A glutamate on a strand of the target, dCTP deaminase from Catalimonadaceae, offered its negative charge to a 115-residue nanobody, with a proline and a phenylalanine next along the chain.

Target sequence: MILSGKSIEAKLGKDIIIEPFRKEQLNPNSYNLRLHEDLLIYDKQVLDMKTENTAQKITIPEEGLLLEKDKLYLGRTLEFTETHNYVPMLEGRSSIGRLGLFVHITAGFGDVGFSGFWTLEMFCVQPIRIYAGVEICQIFYHSIEGVYEAYHSKKYQHNKGIQPSMLYKDFEK

Starting nanobody: EVQLVESGGGLVQAGESLRLSCAASGSIKGILSMGWYRQPPGKQREGVAAINYDGSTIYAESVKGRFAISKANAKNTVYLQMNSLRPEDTAVYYCKVIDDEGLYWGQGTQVTVSS

A model of the two together, with the target as the first chain:
């Protein structure tokens, strides 16, 4: 069962937190999330799974940022979200994809209890000018059946925005 | 480290007013939203009002027209003016701040409205 937009709105401030919230971003069965102005770009063209890959921050200027094709940009949602008793899920928007801008969300199948900003993996097939505040993706909510455990680590709640890959830590075992 | 200091709670009679304030201090990085939540006795915590970085406001239906949220950006302080208070407004009121790095809660201040 997927929550309707009216159900999402009715659960705001209880099981569902979306902040800042704007009613005009509601859809019939989802809520559009905006792109934050900050992006990360990895410093090197060749990334290595076994090493920490450093990245630099860029800020999308008011006049927009021209993205280069075939280059990975890490972004994040503007909105903070927190979800209880439902499974939060992110999905792209067709209007964005039809411009050749692909937004890949590797953790788009979220956990019950997740609290934070969402990291977005973005690339384009031809150069495109993007703007901060664009409704870049959408969030929707599934009911969950059965007994579940929701994990929420309070010691990591002071997120520093966009999180680059930490895969190299798996090789330190 | 961010600290939230709440004040203004207390015991009042129905129909009276209270004004809550919450001052945020410490390493605050670009406030996105400030607001108030409340937890009535024996119930789930619920959102009351929020004010976004652009000044836009959101209110719970139960408080629209009676409560007003405002902020003083220079002081990183959010205010909740609570008018025409009712016994069902009795709760612990929590300040909430969201900045670019995370979410912070205050310790809570008790508001009790007697009939």
């Amino acid at each position: 069962m997927i929550l309707s937009g009216k159900s999402i709105e009715a659960k705001l401030g209880k099981d569902i937190i979306i902040e800042p919230f704007r009613k005009e971003q509601l859809n019939p069965n989802s809520y559009n999330l905006r792109l934050h102005e900050d992006l990360l770009i990895y410093d090197k063209q060749v990334l290595d799974m076994k090493t920490e890959n450093t990245a630099q921050k860029i800020t999308i200027p008011e006049e927009g940022l021209l993205l280069e094709k075939d280059k990975l940009y890490l972004g994040r949602t503007l909105e903070f979200t927190e979800t209880h008793n439902y499974v939060p899920m992110l999905e792209g928007r067709s209007s964005i994809g039809r411009l050749g801008l692909f937004v890949h969300i590797t953790a788009g199948f979220g956990d019950v209890g997740f609290s934070g900003f969402w990291t977005l993996e973005m690339f384009c097939v031809q150069p495109i000018r993007i703007y901060a505040g664009v409704e870049i993706c959408q969030i929707f909510y599934h009911s969950i059946e059965g007994v579940y455990e929701a994990y929420h680590s309070k010691k990591y709640q002071h997120n520093k925005g966009i999180q680059p890959s930490m895969l190299y830590k798996d090789f330190e075992k | 480290e961010v600290q939230l200091v709440e004040s203004g709670g207390g015991l009042v009679q129905a129909g009276e007013s209270l004004r809550l304030s919450c001052a945020a201090s410490g390493s605050i990085k670009g406030i996105l939203s400030m607001g108030w939540y409340r937890q009535p006795p024996g119930k789930q915590r619920e959102g009351v009002a929020a004010i976004n970085y652009d000044g836009s406001t959101i209110y719970a239906e139960s408080v629209k027209g009676r409560f007003a949220i405002s902020k003083a950006n220079a002081k990183n302080t959010v205010y909740l003016q609570m008018n025409s208070l009712r016994p069902e407004d009795t709760a612990v009121y929590y300040c909430k701040v969201i900045d670019d790095e995370g979410l912070y809660w205050g310790q809570g201040t008790q508001v009790t409205v007697s009939s």

All structures and binding effects here were computed, and experiments might tell a different story. Residues are numbered sequentially along each chain, without an antibody numbering scheme.

That glutamate, Glu19, began with a salt bridge to the binder's Lys96 and a hydrogen bond to its Tyr37. The binder's framework also met the target's Gly13 and Asp15, while its CDR loops reached Pro20, Phe21, His36, Arg76, Phe80 and Phe117. Each variant was compared with the parent, meaning the best design so far. Substitutions are always in the binder, and the residues they touch belong to the target.

## Variant 1: Asp100→Ser + Glu101→Leu

In CDR3, Asp100 hydrogen-bonded to His36 and made a backbone hydrogen bond to Arg76, while Glu101 only grazed Phe117, Asn159 and Lys160. Replacing both was predicted to impair binding, and the variant could not be placed reliably. Serine may be too short or too neutral to stand in for aspartate, though the leucine could also be responsible.

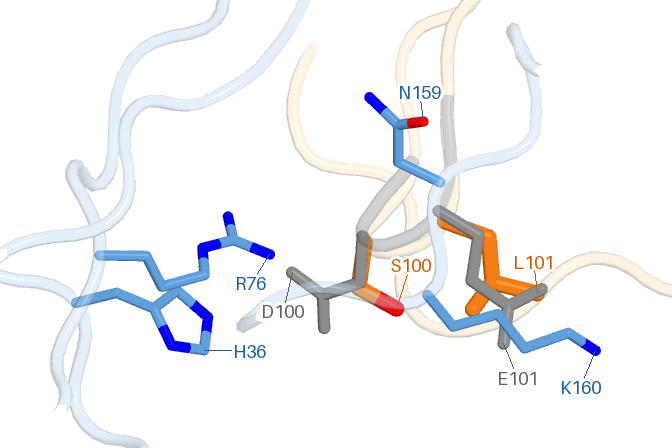
Asp100→Ser + Glu101→Leu on the parent's pose near His36, Arg76, Asn159 and Lys160, with old side chains gray, new ones orange and target residues blue. Each close-up shows one of several predicted models, with close polar atoms joined by dashes; the text counts only contacts that most of the models share.

## Variant 2: Tyr53→Ile + Asp100→Val

Tyr53 in CDR2 brushed Pro20, Arg34 and Leu78, and Asp100 held its bonds to His36 and Arg76. This variant was predicted to bind far worse, with no dependable binding geometry. Valine's side chain cannot hydrogen-bond, so both variants so far hinted that position 100 benefits from an acid, although neither changed it alone.

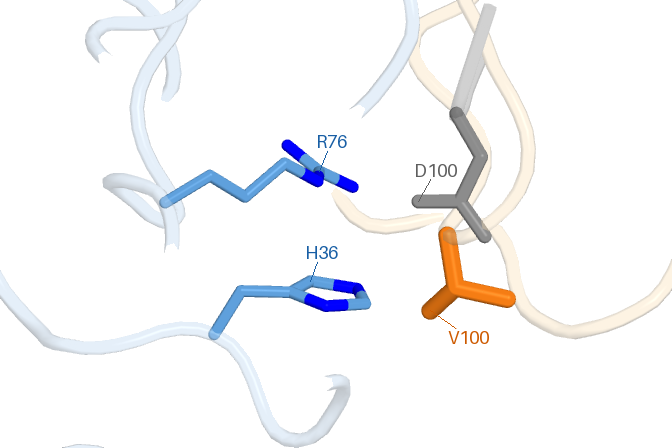
Asp100→Val beside the target's His36 and Arg76.

## Variant 3: Asn52→Tyr + Leu103→Val

Asn52 in CDR2 rested against Pro20, and Leu103 in CDR3 against Phe80. Predicted binding fell sharply, and the arrangement of the complex became uncertain. Tyrosine might crowd the space beside Pro20, or valine might fit Phe80 poorly.

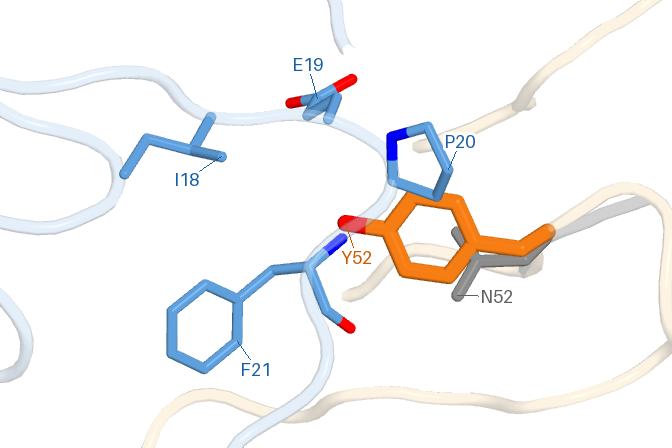
Asn52→Tyr laid onto the parent's pose, near Ile18, Glu19, Pro20 and Phe21.

## Variant 4: Tyr53→Asp + Asp100→Glu

These substitutions replaced the loosely touching Tyr53 and lengthened the acid that bonded to His36 and Arg76. They were predicted to improve binding greatly, and the variant became the parent.

Asp53 formed a salt bridge with Arg22. Glu100 made backbone hydrogen bonds to His36 and Arg76, though it sat near the like-charged Glu37. The binder's Tyr37 and Lys96 gained packing against Glu19, while its Asn52 left Pro20 and its Ile98 left Phe80. Trading a marginal aromatic contact for a charge pair is the likeliest source of the gain, but neither substitution was isolated.

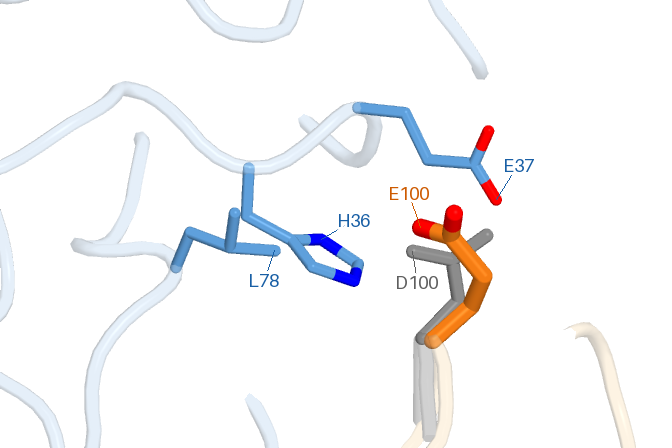
Asp100→Glu near His36, Glu37 and Leu78, with the old binder laid onto the new pose.

## Variant 5: Leu32→Ile + Ser33→His

In CDR1, Leu32 lay against Leu78, and Ser33 hardly reached Glu19 and Pro20. The pair was predicted to bind much worse. His33 did pack against Glu19 and Pro20, but Ile32 only skimmed Pro20 and Leu78, and the binder's Ile98 lost Pro20. Weaker packing may have contributed, though these contacts do not fully explain so large a drop.

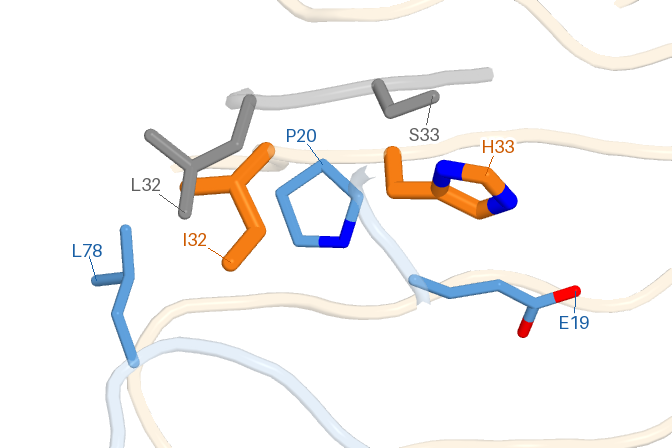
Leu32→Ile + Ser33→His with Glu19, Pro20 and Leu78.

## Variant 6: Asp53→Glu + Glu101→Trp

Asp53 carried the salt bridge to Arg22. Glu101 now made a backbone hydrogen bond to Arg76 and lay near the acidic Glu37 and Asp38. Changing them was predicted to impair binding severely.

Glu53 found no stable partner, Trp101 merely grazed Phe117, Lys160 and Gly161, and the binder's Glu100 lost its backbone bond to His36. Keeping the charge at position 53 did not keep the bridge, which suggests that side-chain length matters there.

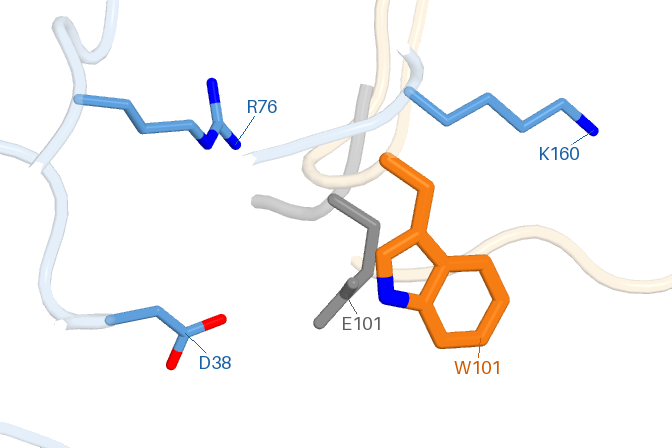
Glu101→Trp near Asp38, Arg76 and Lys160.

## Variant 7: Ser33→His + Leu103→Pro

Ser33 had only slight contact with Glu19 and Pro20, while Leu103 leaned on Phe80. This combination was predicted to bind better and was carried forward.

His33 packed against Glu19 and Pro20, and Pro103 kept the contact with Phe80. The binder's Ile98 traded Pro20 for Phe80, and its Glu100 gained a hydrogen bond to His36. Histidine plausibly filled space that serine left empty, while proline may have steadied CDR3. Since His33 also appeared in variant 5, its value seemed to depend on the accompanying substitution.

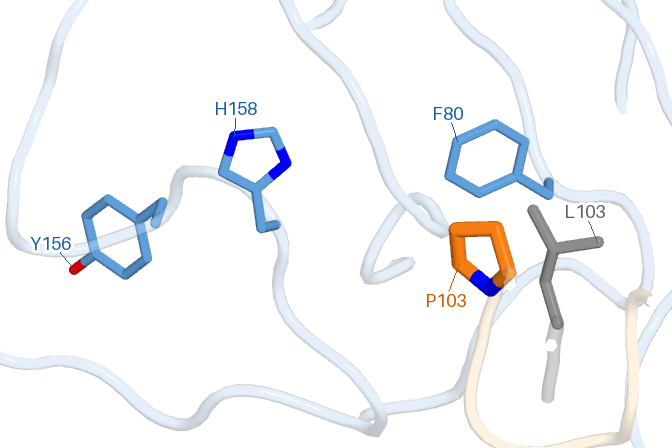
Leu103→Pro with Phe80, Tyr156 and His158.

## Variant 8: Ile98→Val + Gly102→Ser

Within CDR3, Ile98 touched both Glu19 and Phe80, and Gly102 lay just within reach of Phe117. The model predicted far worse binding. Val98 kept Glu19 but lost Phe80, and Ser102 settled against Lys160. Glycine allows backbone shapes that other residues resist, so replacing it may have strained the loop, but the two effects could not be separated here.

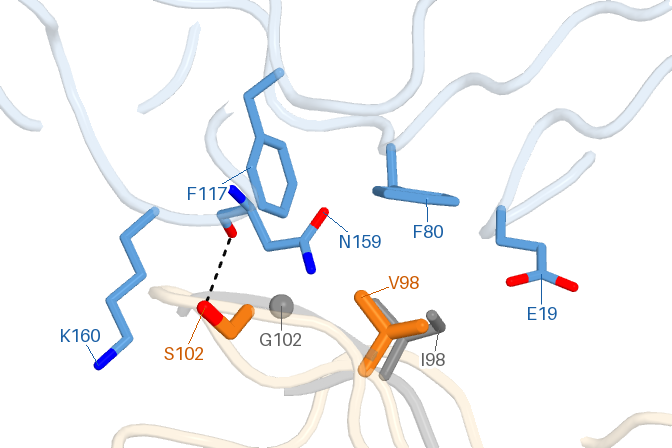
Ile98→Val + Gly102→Ser among Glu19, Phe80, Phe117, Asn159 and Lys160.

## Variant 9: Ile98→Phe + Gly102→Leu

Here larger side chains replaced Ile98, which touched Glu19 and Phe80, and Gly102, near Phe117. Binding was predicted to be heavily impaired, and no trustworthy complex emerged. Crowding at either position is plausible, and the loss of Gly102 was shared with the previous variant.

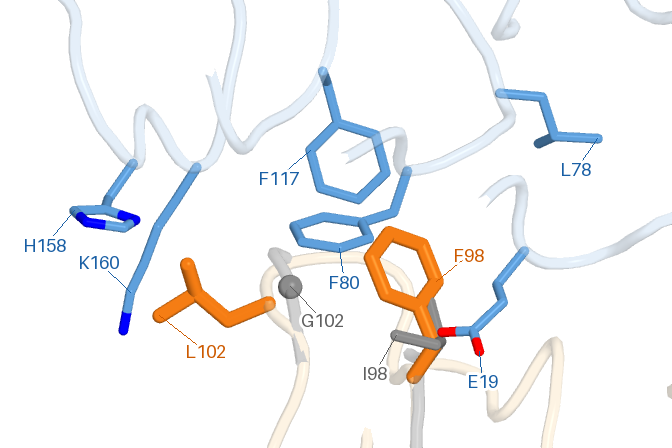
Ile98→Phe + Gly102→Leu on the parent's pose, near Glu19, Leu78, Phe80, Phe117, His158 and Lys160.

## Variant 10: Gly30→Arg + Ile98→Val

Gly30 in CDR1 had no lasting contact with the target, and Ile98 spanned Glu19 and Phe80. These substitutions were predicted to improve binding, giving a new parent.

Arg30 reached Glu37 and formed a salt bridge, while Val98 again touched only Glu19. The long, positive arginine probably helped by pairing with an acid that lay close to the binder's own Glu100. Valine was tolerable here, which pointed to Ser102 as the likelier problem in variant 8.

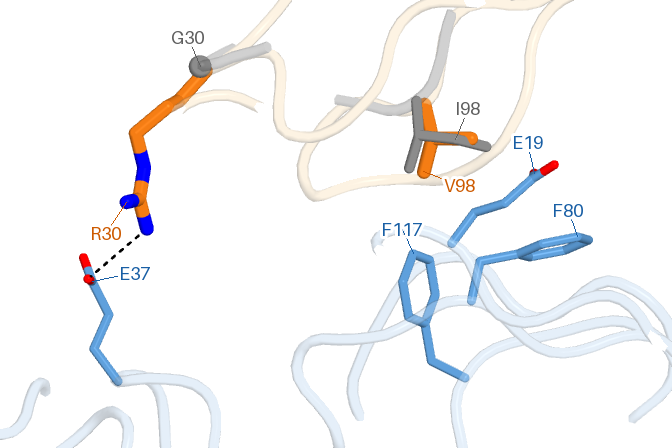
Gly30→Arg + Ile98→Val with Glu19, Glu37, Phe80 and Phe117.

## Variant 11: Asn52→Gln + Asp54→Lys

In this parent's CDR2, Asn52 hydrogen-bonded to the backbone of Phe21, and Asp54 had joined Asp53 in pairing with Arg22. The variant was predicted to bind far worse and had no well-defined position on the target. Lysine would put a positive charge beside Arg22, and glutamine might overshoot the backbone bond.

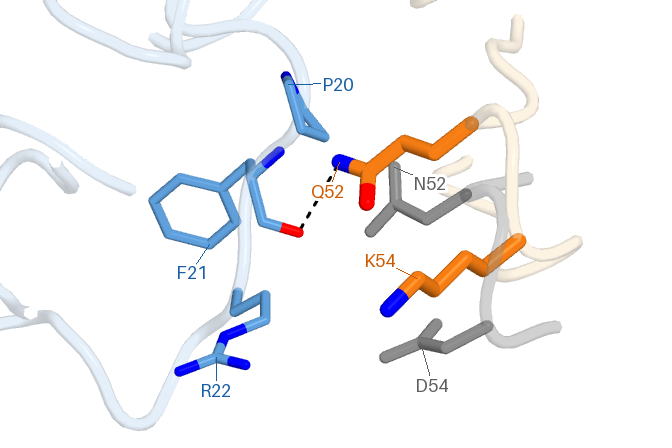
Asn52→Gln + Asp54→Lys near Pro20, Phe21 and Arg22.

## Variant 12: Asn52→Gln + Pro103→Val

Asn52 bonded to the Phe21 backbone, and Pro103 sat against Phe80. A steep loss of binding was predicted, with the docking left unresolved. Glutamine had now fared badly even with Asp54 intact, consistent with a need for asparagine's shorter reach. Valine at 103 remained a suspect too, as in variant 3.

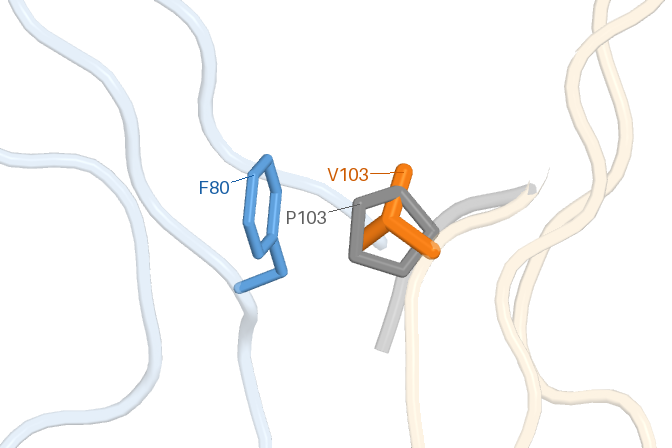
Pro103→Val laid onto the parent's pose beside Phe80.

## Variant 13: His33→Arg + Asp54→Glu

His33 lay against Glu19 and Pro20, and Asp54 paired with Arg22. With both replaced, predicted binding was much worse and the complex could not be modelled with confidence. Both new charges look suitable on paper. However, arginine may not fit where histidine's compact ring did, and glutamate may carry its charge too far for Arg22.

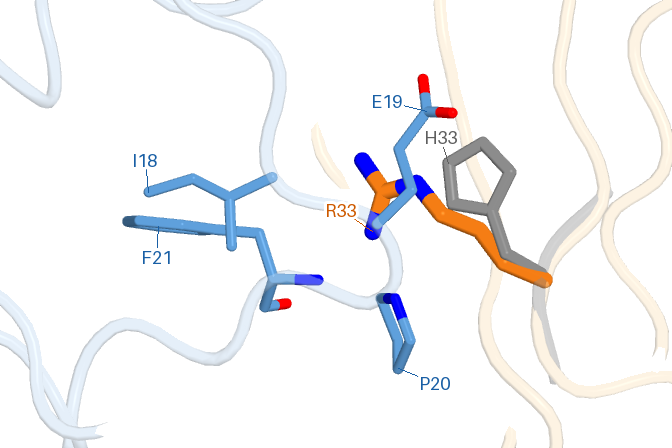
His33→Arg laid onto the parent's pose, near Ile18, Glu19, Pro20 and Phe21.

## Variant 14: Leu32→Ile + Glu100→Asp

Leu32 touched Pro20 and Leu78, while Glu100 bonded to His36 and Arg76, close to Glu37. Predicted binding was essentially unchanged, and the parent stayed.

Asp100 kept both bonds and added packing against His36. Ile32 held Pro20 but lost Leu78, and the binder's His33 slipped off Pro20. Either acid seemed to serve at 100, supporting Asp53 as the main gain in variant 4. Ile32 alongside His33 was tolerated this time, so the drop in variant 5 apparently depended on the rest of that design.

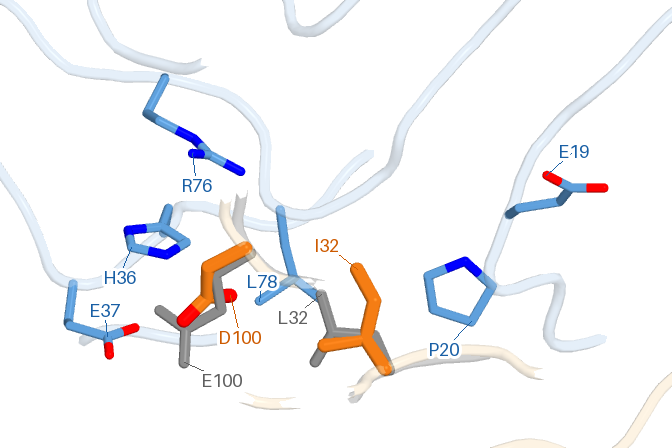
Leu32→Ile + Glu100→Asp with Glu19, Pro20, His36, Glu37, Arg76 and Leu78.

## Variant 15: Arg30→His + Asp54→Glu

Both original residues formed salt bridges, Arg30 with Glu37 and Asp54 with Arg22. Replacing them was predicted to impair binding greatly and left the nanobody's placement in doubt. Histidine is shorter than arginine and mostly neutral, so it probably could not keep the bridge. Glu54, shared with variant 13, may have added to the loss.

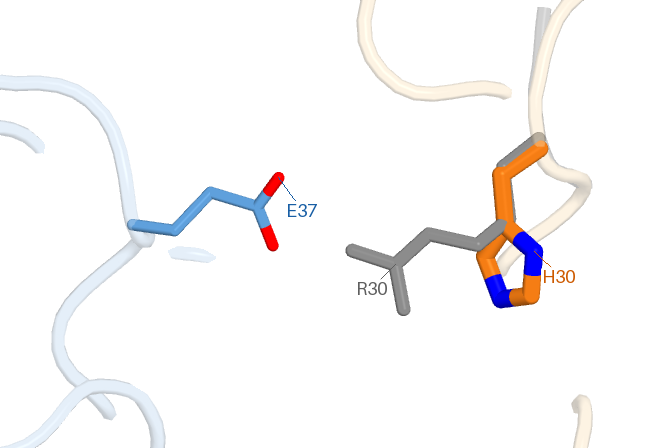
Arg30→His laid onto the parent's pose beside Glu37.

## Variant 16: Ile58→Leu + Lys96→Tyr

Ile58 in CDR2 rested on Phe21, and Lys96 in CDR3 both packed against Glu19 and formed a salt bridge with it. This variant was predicted to bind far worse.

Leu58 kept Phe21, and Tyr96 packed against and hydrogen-bonded to Glu19. The framework even gained salt bridges, from Arg45 to the target's Glu82 and from Glu46 to its Lys14. But the binder's Leu32, Val98 and Glu100 lost contacts with Pro20, Glu19 and His36, respectively. A neutral hydrogen bond was probably a poor replacement for the charge pair at Glu19.

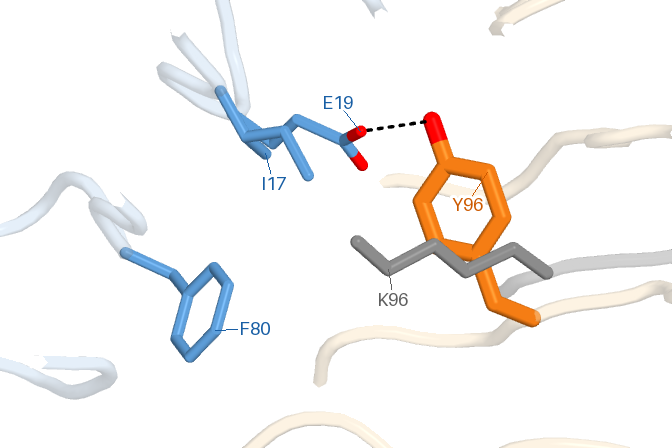
Lys96→Tyr with Ile17, Glu19 and Phe80.

## Variant 17: Asn52→Trp + Pro103→Val

Asn52 supplied the bond to the Phe21 backbone, and Pro103 the contact with Phe80. The prediction was much worse binding, without a credible bound arrangement. Tryptophan is probably too bulky for asparagine's place, although Val103 again clouded the attribution.

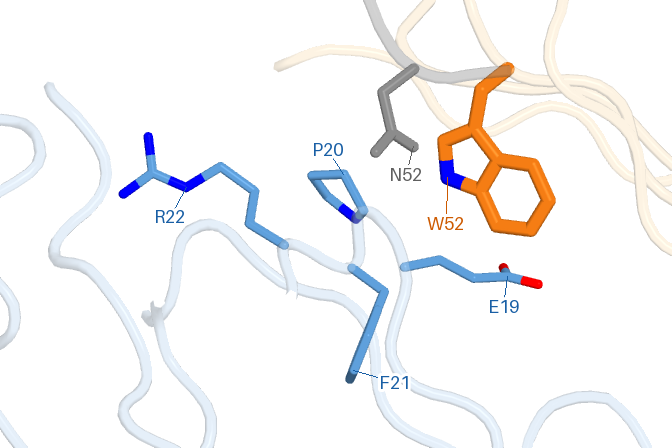
Asn52→Trp near Glu19, Pro20, Phe21 and Arg22.

## Variant 18: Asn52→Lys + Ile58→Val

Both positions met Phe21, Asn52 at its backbone and Ile58 through packing. The substitutions were predicted to impair binding severely, and no convincing complex was found. Lysine would bring extra length and a positive charge near Arg22, while valine would offer Phe21 less surface.

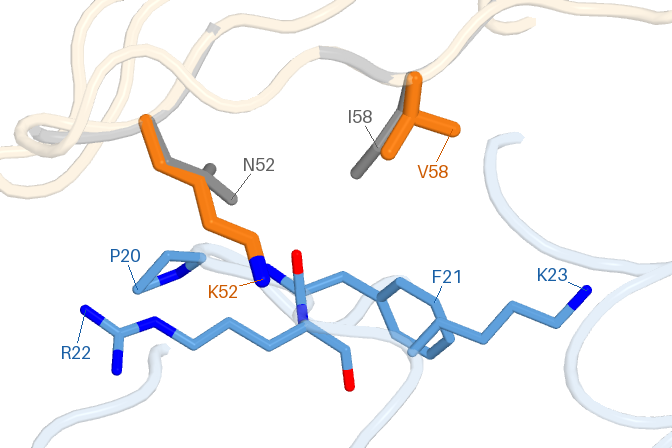
Asn52→Lys + Ile58→Val on the parent's pose, near Pro20, Phe21, Arg22 and Lys23.

## What this target wants

The best design was variant 10, which carried Gly30→Arg + Ser33→His + Tyr53→Asp + Ile98→Val + Asp100→Glu + Leu103→Pro. It was predicted to bind far better than the start, with a confidently modelled interface.

Final nanobody: EVQLVESGGGLVQAGESLRLSCAASGSIKRILHMGWYRQPPGKQREGVAAINDDGSTIYAESVKGRFAISKANAKNTVYLQMNSLRPEDTAVYYCKVVDEEGPYWGQGTQVTVSS

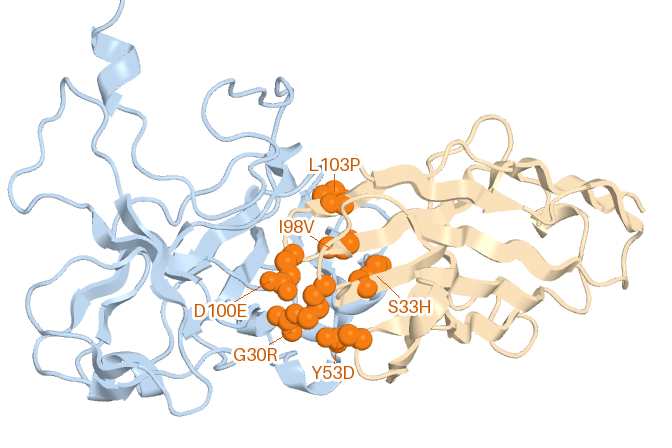
The final complex, with the target pale blue, the binder pale orange and side chains that differ from the start as orange spheres.

The predictions favored complementary charges with the right reach: Lys96 for the target's Glu19, Arg30 for its Glu37, and short aspartates at 53 and 54 for its Arg22. They also favored Asn52 against the Phe21 backbone and either acid at 100 beside His36.

Around those polar contacts, the favored packing came from modest side chains: Leu32 on Pro20 and Leu78, His33 on Glu19 and Pro20, Ile58 on Phe21, valine or isoleucine at 98 on Glu19, and Pro103 on Phe80. The binder's framework residues Tyr37, Gln44, Glu46 and Gly47 held Glu19 and the target's Gly13 to Asp15 loop, but were never varied.

The predictions argued against larger residues at 52, longer acids at 53 or 54, positive charge near Arg22, uncharged residues at 96 or 100, replacing Gly102, and valine at 103. Because every variant changed two positions, these patterns are firmer than the blame or credit given to any single substitution.